The target was the B5 domain of the phenylalanine--tRNA ligase beta subunit from Rhodopirellula baltica.

Target sequence: PARETVLLRPKRVAALLGLEIETAELDKILRSLGCEVSAFADGLQCVPPSWRHDLTREVDLIEEVARIHGYDQIPE

Starting nanobody, numbered sequentially: QLQLVESGGGLVQAGGSMRLSCAASRNSGIIVMGWHRQAPGKQRELVAKILSRLIIYADSVKGRFTISRDNTKNTVYLQMNSLKVEDTAVYYCAAFEDETDERYWGQGTQVTVSS

Folding the sequences together gives this model.
Amino acid sequence: PARETVLLRPKRVAALLGLEIETAELDKILRSLGCEVSAFADGLQCVPPSWRHDLTREVDLIEEVARIHGYDQIPE
Amino acid sequence: QLQLVESGGGLVQAGGSMRLSCAASRNSGIIVMGWHRQAPGKQRELVAKILSRLIIYADSVKGRFTISRDNTKNTVYLQMNSLKVEDTAVYYCAAFEDETDERYWGQGTQVTVSS
Repeated sequence: PARETVLLRPKRVAALLGLEIETAELDKILRSLGCEVSAFADGLQCVPPSWRHDLTREVDLIEEVARIHGYDQIPE
Repeated sequence: QLQLVESGGGLVQAGGSMRLSCAASRNSGIIVMGWHRQAPGKQRELVAKILSRLIIYADSVKGRFTISRDNTKNTVYLQMNSLKVEDTAVYYCAAFEDETDERYWGQGTQVTVSS
């Protein structure tokens, strides 16, 4: 079965987490999860590892970004 | 239009507990729900929010408040324990809609903690 591409937009990361994370840092985090990452218009295209069935939507990636980035750095 | 209705507020003595509820008029498209509060003379601040798995608490309430979500009822709850006078505020339910990138607010419910 084909692995699905999930778009990750830095604007959306900021909206949901209240924290701006540089695209380069997002790229680094996603690759550390085993994702294939490429540039796309306003963000990153991400192909999650085939064994991560829980990573199917943008919000799923955003939650992983929060976990890896260090959640206590998110402003009020 | 997405509508949020808070309930459960009122007066409680310090050290007490209170549970807030917020019902959304629909479930589809809502990816984050949570609570903010605004005390007299202060800016509105995050209290807690919940995504699918991730839960975020303000430091001032961590360990005392618990947020939970019942997707079958389109409802988010805030259980507030060990309440302090400093928790006195208007508490607002908030929701974030996936497709429109829009945030919605309830009308607010007053929580007053007396000593």

All structures and binding outcomes were predicted from modeled complexes, and none was measured.

The first variant swapped the nanobody's leucine 51 to histidine, leucine 54 to isoleucine and isoleucine 56 to tryptophan, all in CDR2. It ranked lower than the starting design, which remained the incumbent. Both leucines had rested against target Glu63, but the variant could not be placed reliably, leaving the cause open.

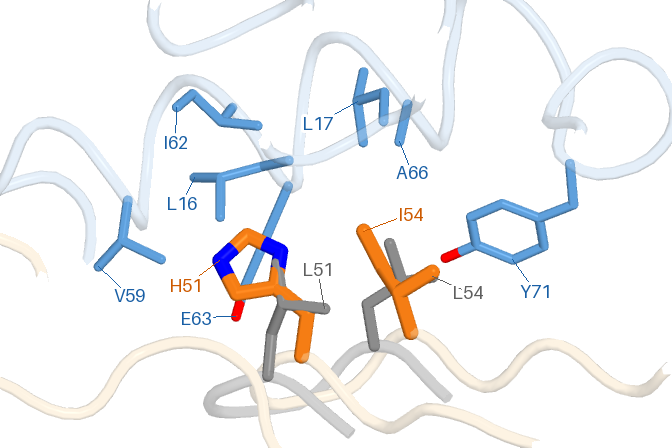
Leucine 54 to isoleucine and leucine 51 to histidine, old side chains gray and new orange, with target residues including Glu63 and Tyr71 in blue. The close-ups each come from a single predicted structure, whose polar contacts are dashed; the discussion ignores those that don't recur across predictions.

Swapping leucine 51 to aspartate, phenylalanine 96 to alanine and aspartate 98 to leucine weakened predicted binding. No dependable pose emerged. Possible costs included removing the Phe96 ring from target Arg12, Ala15 and Leu16, and breaking Asp98's salt bridge to that arginine.

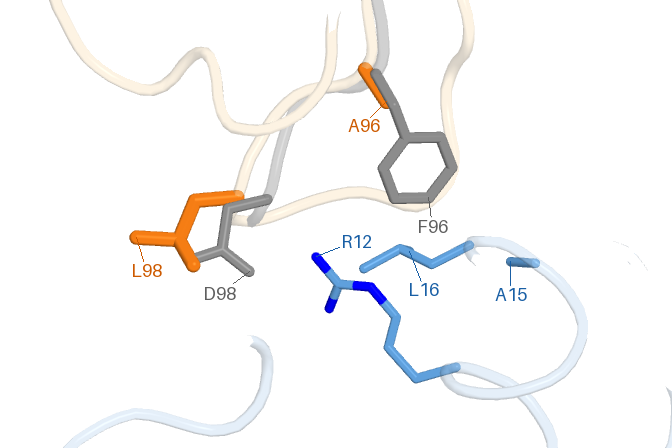
Aspartate 98 to leucine and phenylalanine 96 to alanine, overlaid on the earlier pose beside target Arg12, Ala15 and Leu16.

With isoleucine 31 to leucine, valine 32 to alanine and isoleucine 55 to proline, predicted affinity was about unchanged, and the incumbent stayed. CDR1 positions 31 and 32 went from packing against target Leu16 to grazing it, suggesting that this packing was not essential.

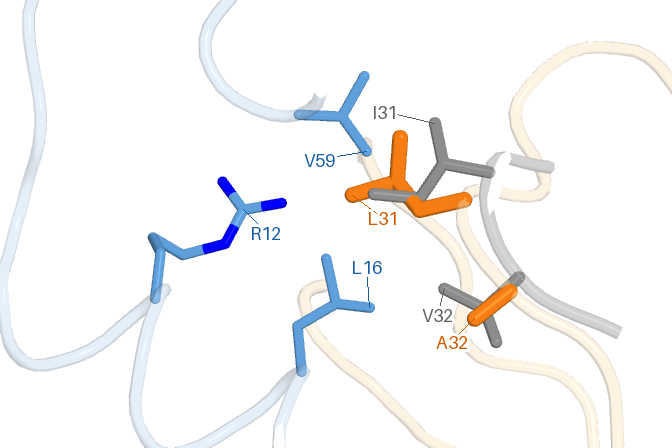
Isoleucine 31 to leucine and valine 32 to alanine, with target Arg12, Leu16 and Val59.

A variant combining valine 32 to alanine, serine 52 to asparagine and aspartate 101 to tryptophan ranked higher and became the incumbent. The pose shifted, and CDR3 lost the salt bridges from Asp98 and Asp101 to target Arg12. Instead, Trp101 lay against target Arg12, Leu16 and Ile62. Burying its broad ring may have outweighed the exposed ion pairs, though no swap was tested alone.

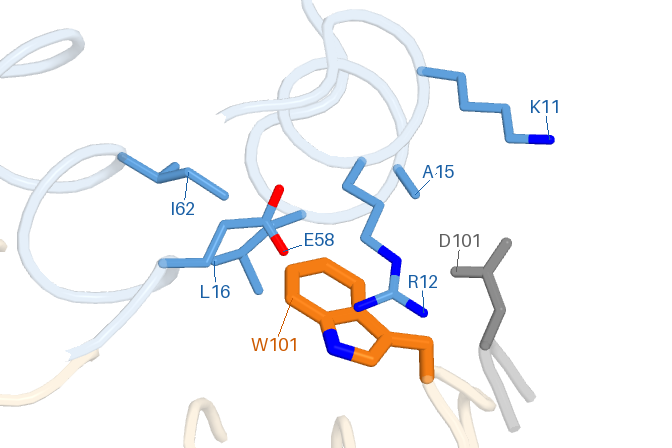
Aspartate 101 to tryptophan, with target Arg12, Leu16 and Ile62.

Isoleucine 56 to glutamate was predicted to destabilize the complex. In the incumbent, Ile56 packed against target Tyr71, whereas the glutamate only brushed target Leu17. A charged side chain was probably a poorer partner for the aromatic ring.

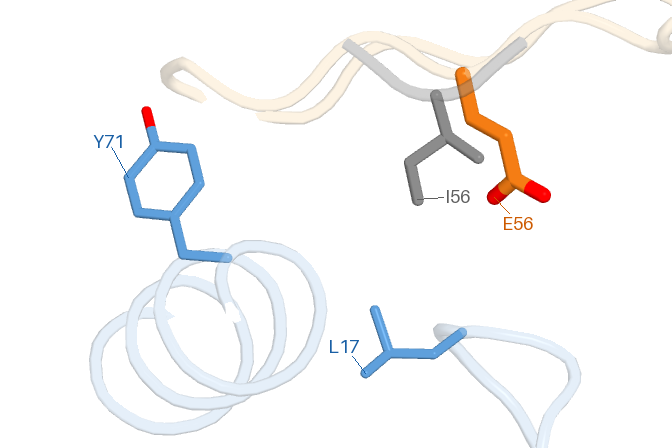
Isoleucine 56 to glutamate, with target Leu17 and Tyr71.

On its own, leucine 51 to histidine decreased predicted affinity. The leucine had contacted target Leu16 and Glu63. The more polar histidine may have suited that spot less well, although its placement was too uncertain to tell.

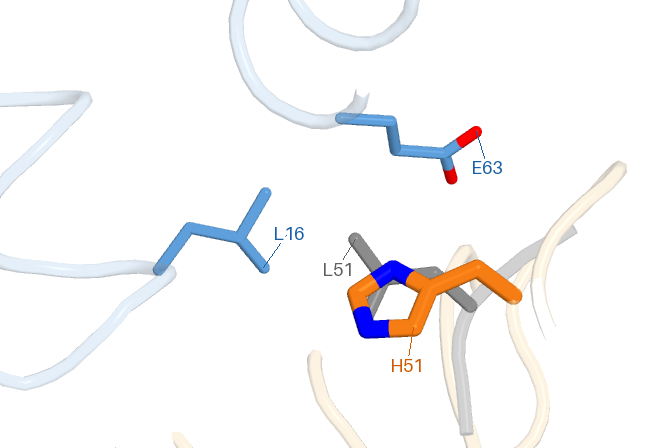
Leucine 51 to histidine, with target Leu16 and Glu63.

Leucine 51 to asparagine, asparagine 52 to arginine and tryptophan 101 to glutamine together brought a large predicted loss. Polar residues replaced Leu51 and Trp101, which had both covered target Leu16. Without a trustworthy pose, lost hydrophobic contact was only a plausible explanation.

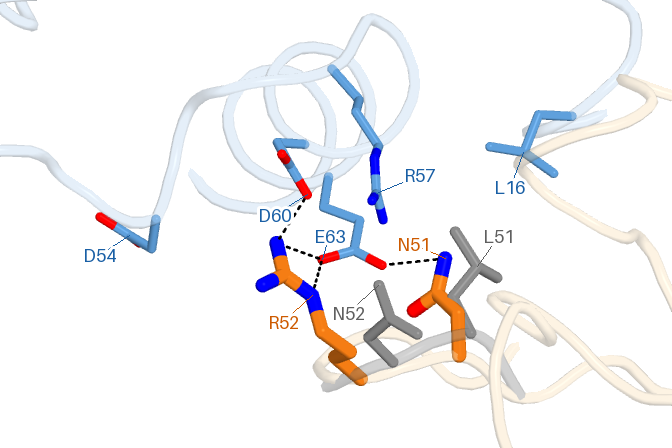
Asparagine 52 to arginine and leucine 51 to asparagine, with target Leu16, Arg57, Asp60 and Glu63.

Arginine 103 to tryptophan, in CDR3, made predicted binding much stronger and gave a new incumbent. Both residues hydrogen-bonded to the backbone of target Ala15, so that contact did not explain the gain. The pose shifted, however, and Trp101 traded packing against target Leu16 for a hydrogen bond to the backbone of target Arg12, perhaps seating the loop better.

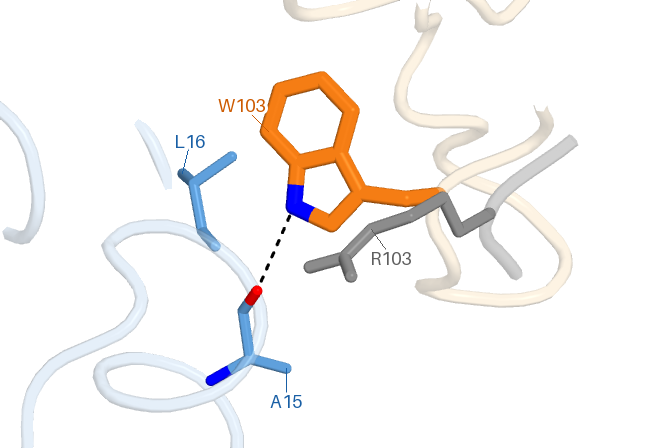
Arginine 103 to tryptophan, with target Ala15 and Leu16.

Leucine 51 to valine ranked level with the incumbent and was not kept. The shorter side chain still reached target Leu16 but no longer target Glu63. Neighboring Asn52 exchanged its backbone hydrogen bond to that glutamate for bonds to target Arg57 and Asp60, apparently an even trade.

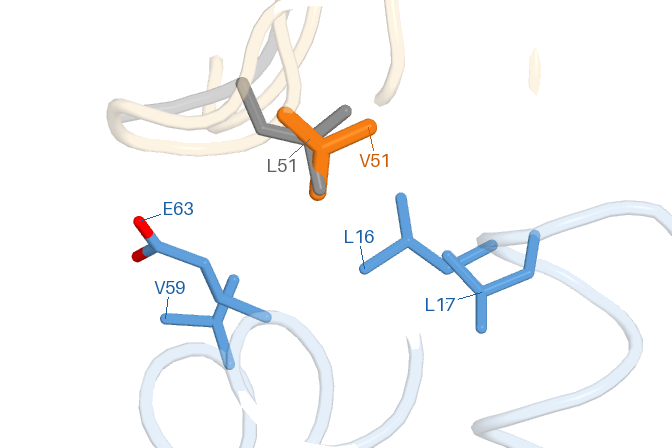
Leucine 51 to valine, with target Leu16 and Glu63.

Swapping alanine 32 to valine, asparagine 52 to glycine and tryptophan 101 to aspartate sharply decreased predicted affinity. In a shifted pose, Val32 again met target Leu16 and Asp101 again paired with target Arg12. These contacts seemingly could not replace the tryptophan's packing and hydrogen bond, together with Asn52's backbone bond to target Glu63.

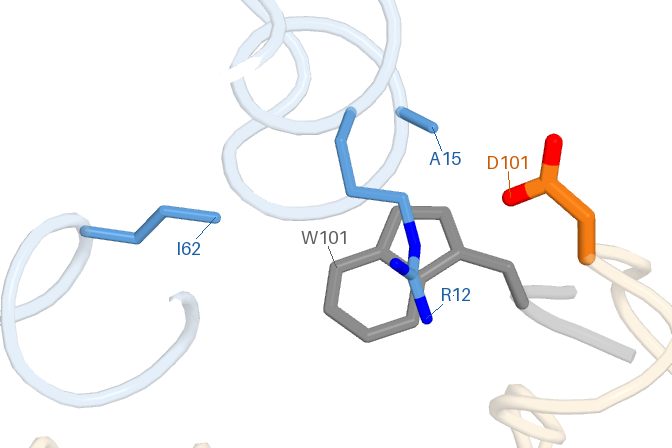
Tryptophan 101 to aspartate, with target Arg12, Ala15 and Ile62.

Lysine 49 to aspartate, leucine 51 to phenylalanine and asparagine 52 to serine left predicted binding much the same, and the incumbent stood. Lys49's hydrogen bonds to the backbone of target Leu16 and Leu17 disappeared. Possibly in compensation, Phe51 packed against both leucines and Ser52 added a hydrogen bond to target Glu63.

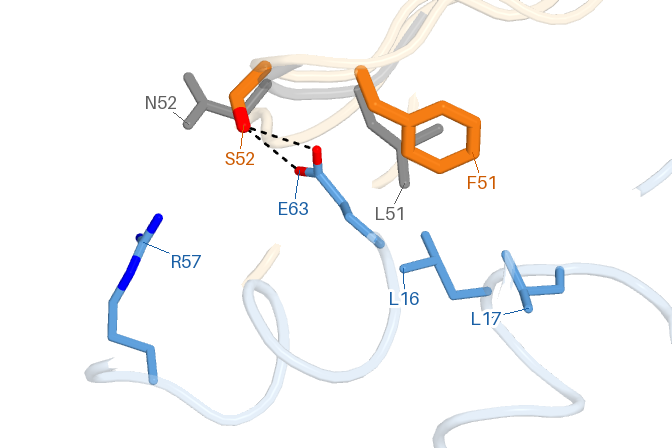
Leucine 51 to phenylalanine and asparagine 52 to serine, with target Leu16, Leu17 and Glu63.

The variant carrying leucine 51 to arginine, leucine 54 to tryptophan and tryptophan 101 to glutamine ranked far lower. Its binding geometry was unresolved. Charge beside target Leu16, extra bulk beside target Tyr71 and removal of the ring covering target Arg12 and Ile62 could each have contributed.

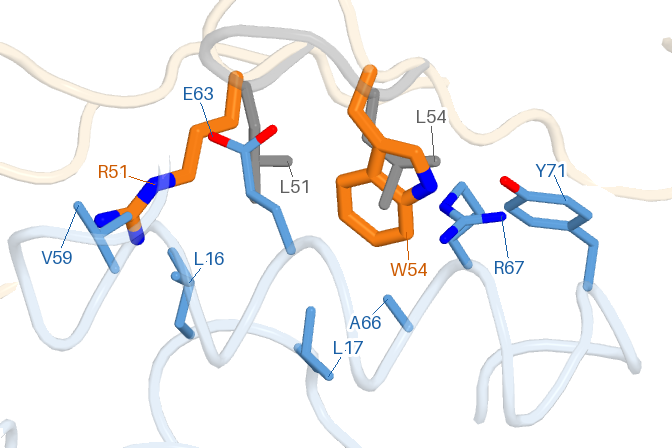
Leucine 51 to arginine and leucine 54 to tryptophan, overlaid on the earlier pose beside target Leu16, Glu63 and Tyr71.

Together, alanine 32 to tyrosine, lysine 49 to methionine and phenylalanine 96 to threonine were predicted to destabilize the complex greatly. All the original residues had bordered target Leu16. Methionine lacked lysine's hydrogen-bonding amine and threonine lacked the aromatic ring, but there was no reliable pose to show which mattered.

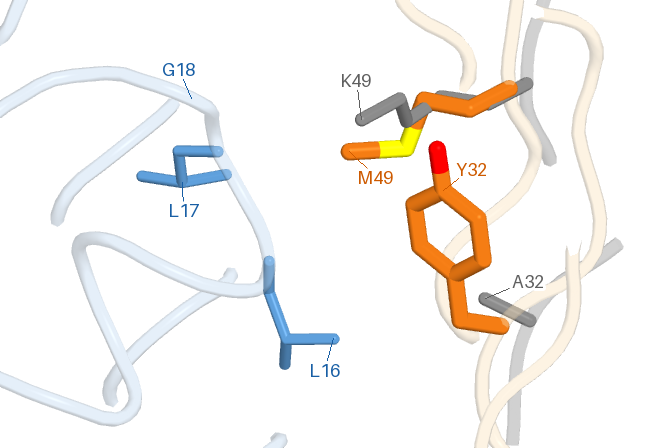
Lysine 49 to methionine and alanine 32 to tyrosine, with target Leu16, Leu17 and Gly18.

As a single swap, phenylalanine 96 to valine made predicted binding much weaker. The ring had lain across target Ala15 and Leu16, while valine scarcely reached the leucine. The pose moved, and Trp101 and Trp103 lost their hydrogen bonds to the target backbone, suggesting that Phe96 also helped position CDR3.

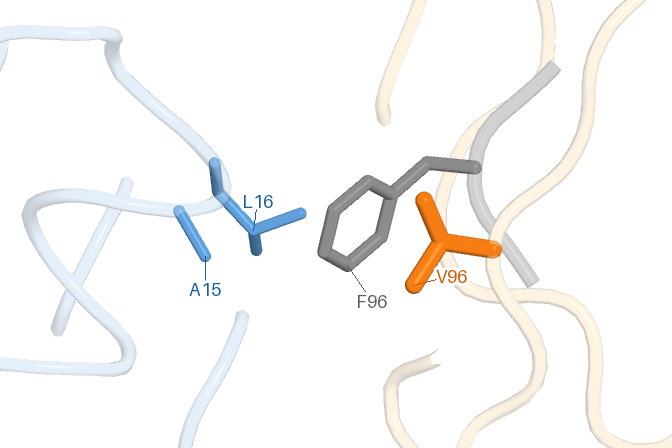
Phenylalanine 96 to valine, with target Ala15 and Leu16.

Arginine 53 to asparagine produced no clear predicted gain or loss, so the incumbent remained. The backbone hydrogen bond to target Glu63 survived. A salt bridge to target Glu64 vanished, but so did a close approach to the like-charged target Arg52, and those effects may have canceled.

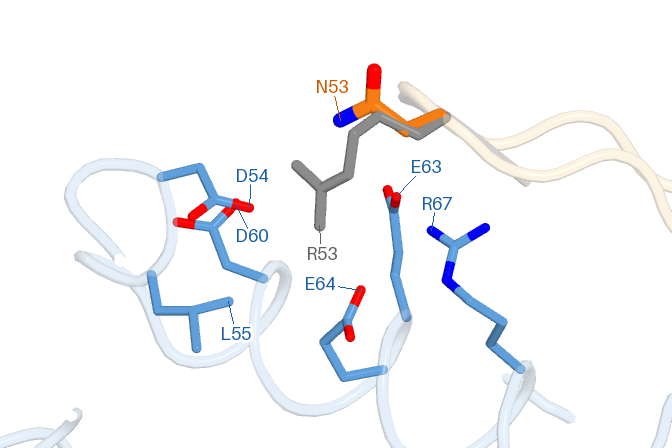
Arginine 53 to asparagine, with target Glu63 and Glu64.

Combining isoleucine 31 to leucine, leucine 51 to valine and arginine 53 to asparagine increased predicted affinity, and this variant became the incumbent. Leu31 kept the contact with target Val59, and Val51 that with target Leu16. Asn52 lost its backbone bond to target Glu63 but hydrogen-bonded to target Arg57 and Asp60 and settled against target Val59. The swaps at 51 and 53 had each been neutral alone, so the gain presumably needed Leu31 or the combination.

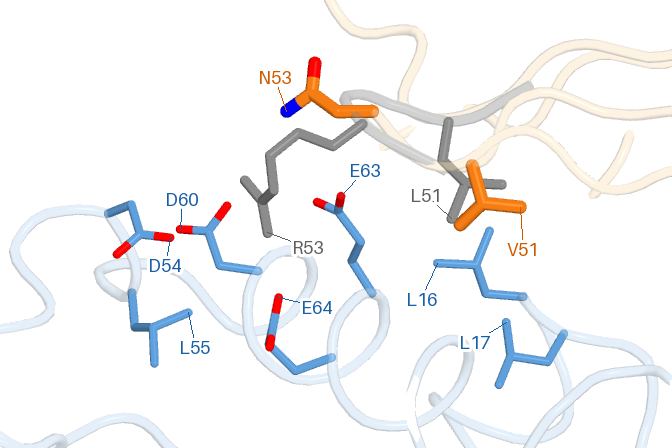
Arginine 53 to asparagine and leucine 51 to valine, with target Leu16, Asp60 and Glu63.

That variant was the best overall, ranking far higher than the start with a confidently modeled interface. It carried the new residues Leu31, Ala32, Val51, Asn52, Asn53, Trp101 and Trp103.

Final sequence: QLQLVESGGGLVQAGGSMRLSCAASRNSGILAMGWHRQAPGKQRELVAKIVNNLIIYADSVKGRFTISRDNTKNTVYLQMNSLKVEDTAVYYCAAFEDETWEWYWGQGTQVTVSS

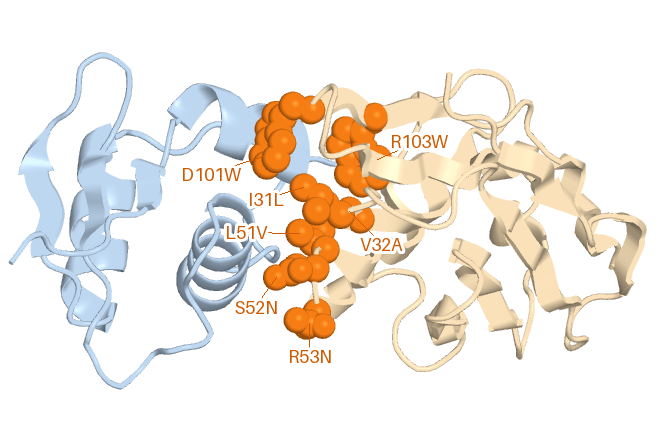
The whole final complex, with the target pale blue, the nanobody pale orange and side chains that differ from the start as orange spheres.

The predictions favored an aromatic CDR3 against the target helix bearing Arg12, Ala15 and Leu16. Single swaps supported Phe96 and Trp103, while support for Trp101 came only from combined swaps. In CDR2, they favored a hydrophobic residue at 51 against target Leu16 and another at 56 against target Tyr71. The best model also placed a small polar Asn52 within hydrogen-bonding reach of target Arg57, Asp60 and Glu63, with Leu31 against target Val59 and Leu54 along target Glu63, Ala66 and Arg67. Binder position 53 accepted either arginine or asparagine.

The swaps to avoid, by these predictions, were shrinking Phe96, putting glutamate at 56 and, on less direct evidence, putting polar or charged residues at 51 or 101. Despite its many charges, this target surface appeared to reward close packing and hydrogen bonds more than salt bridges.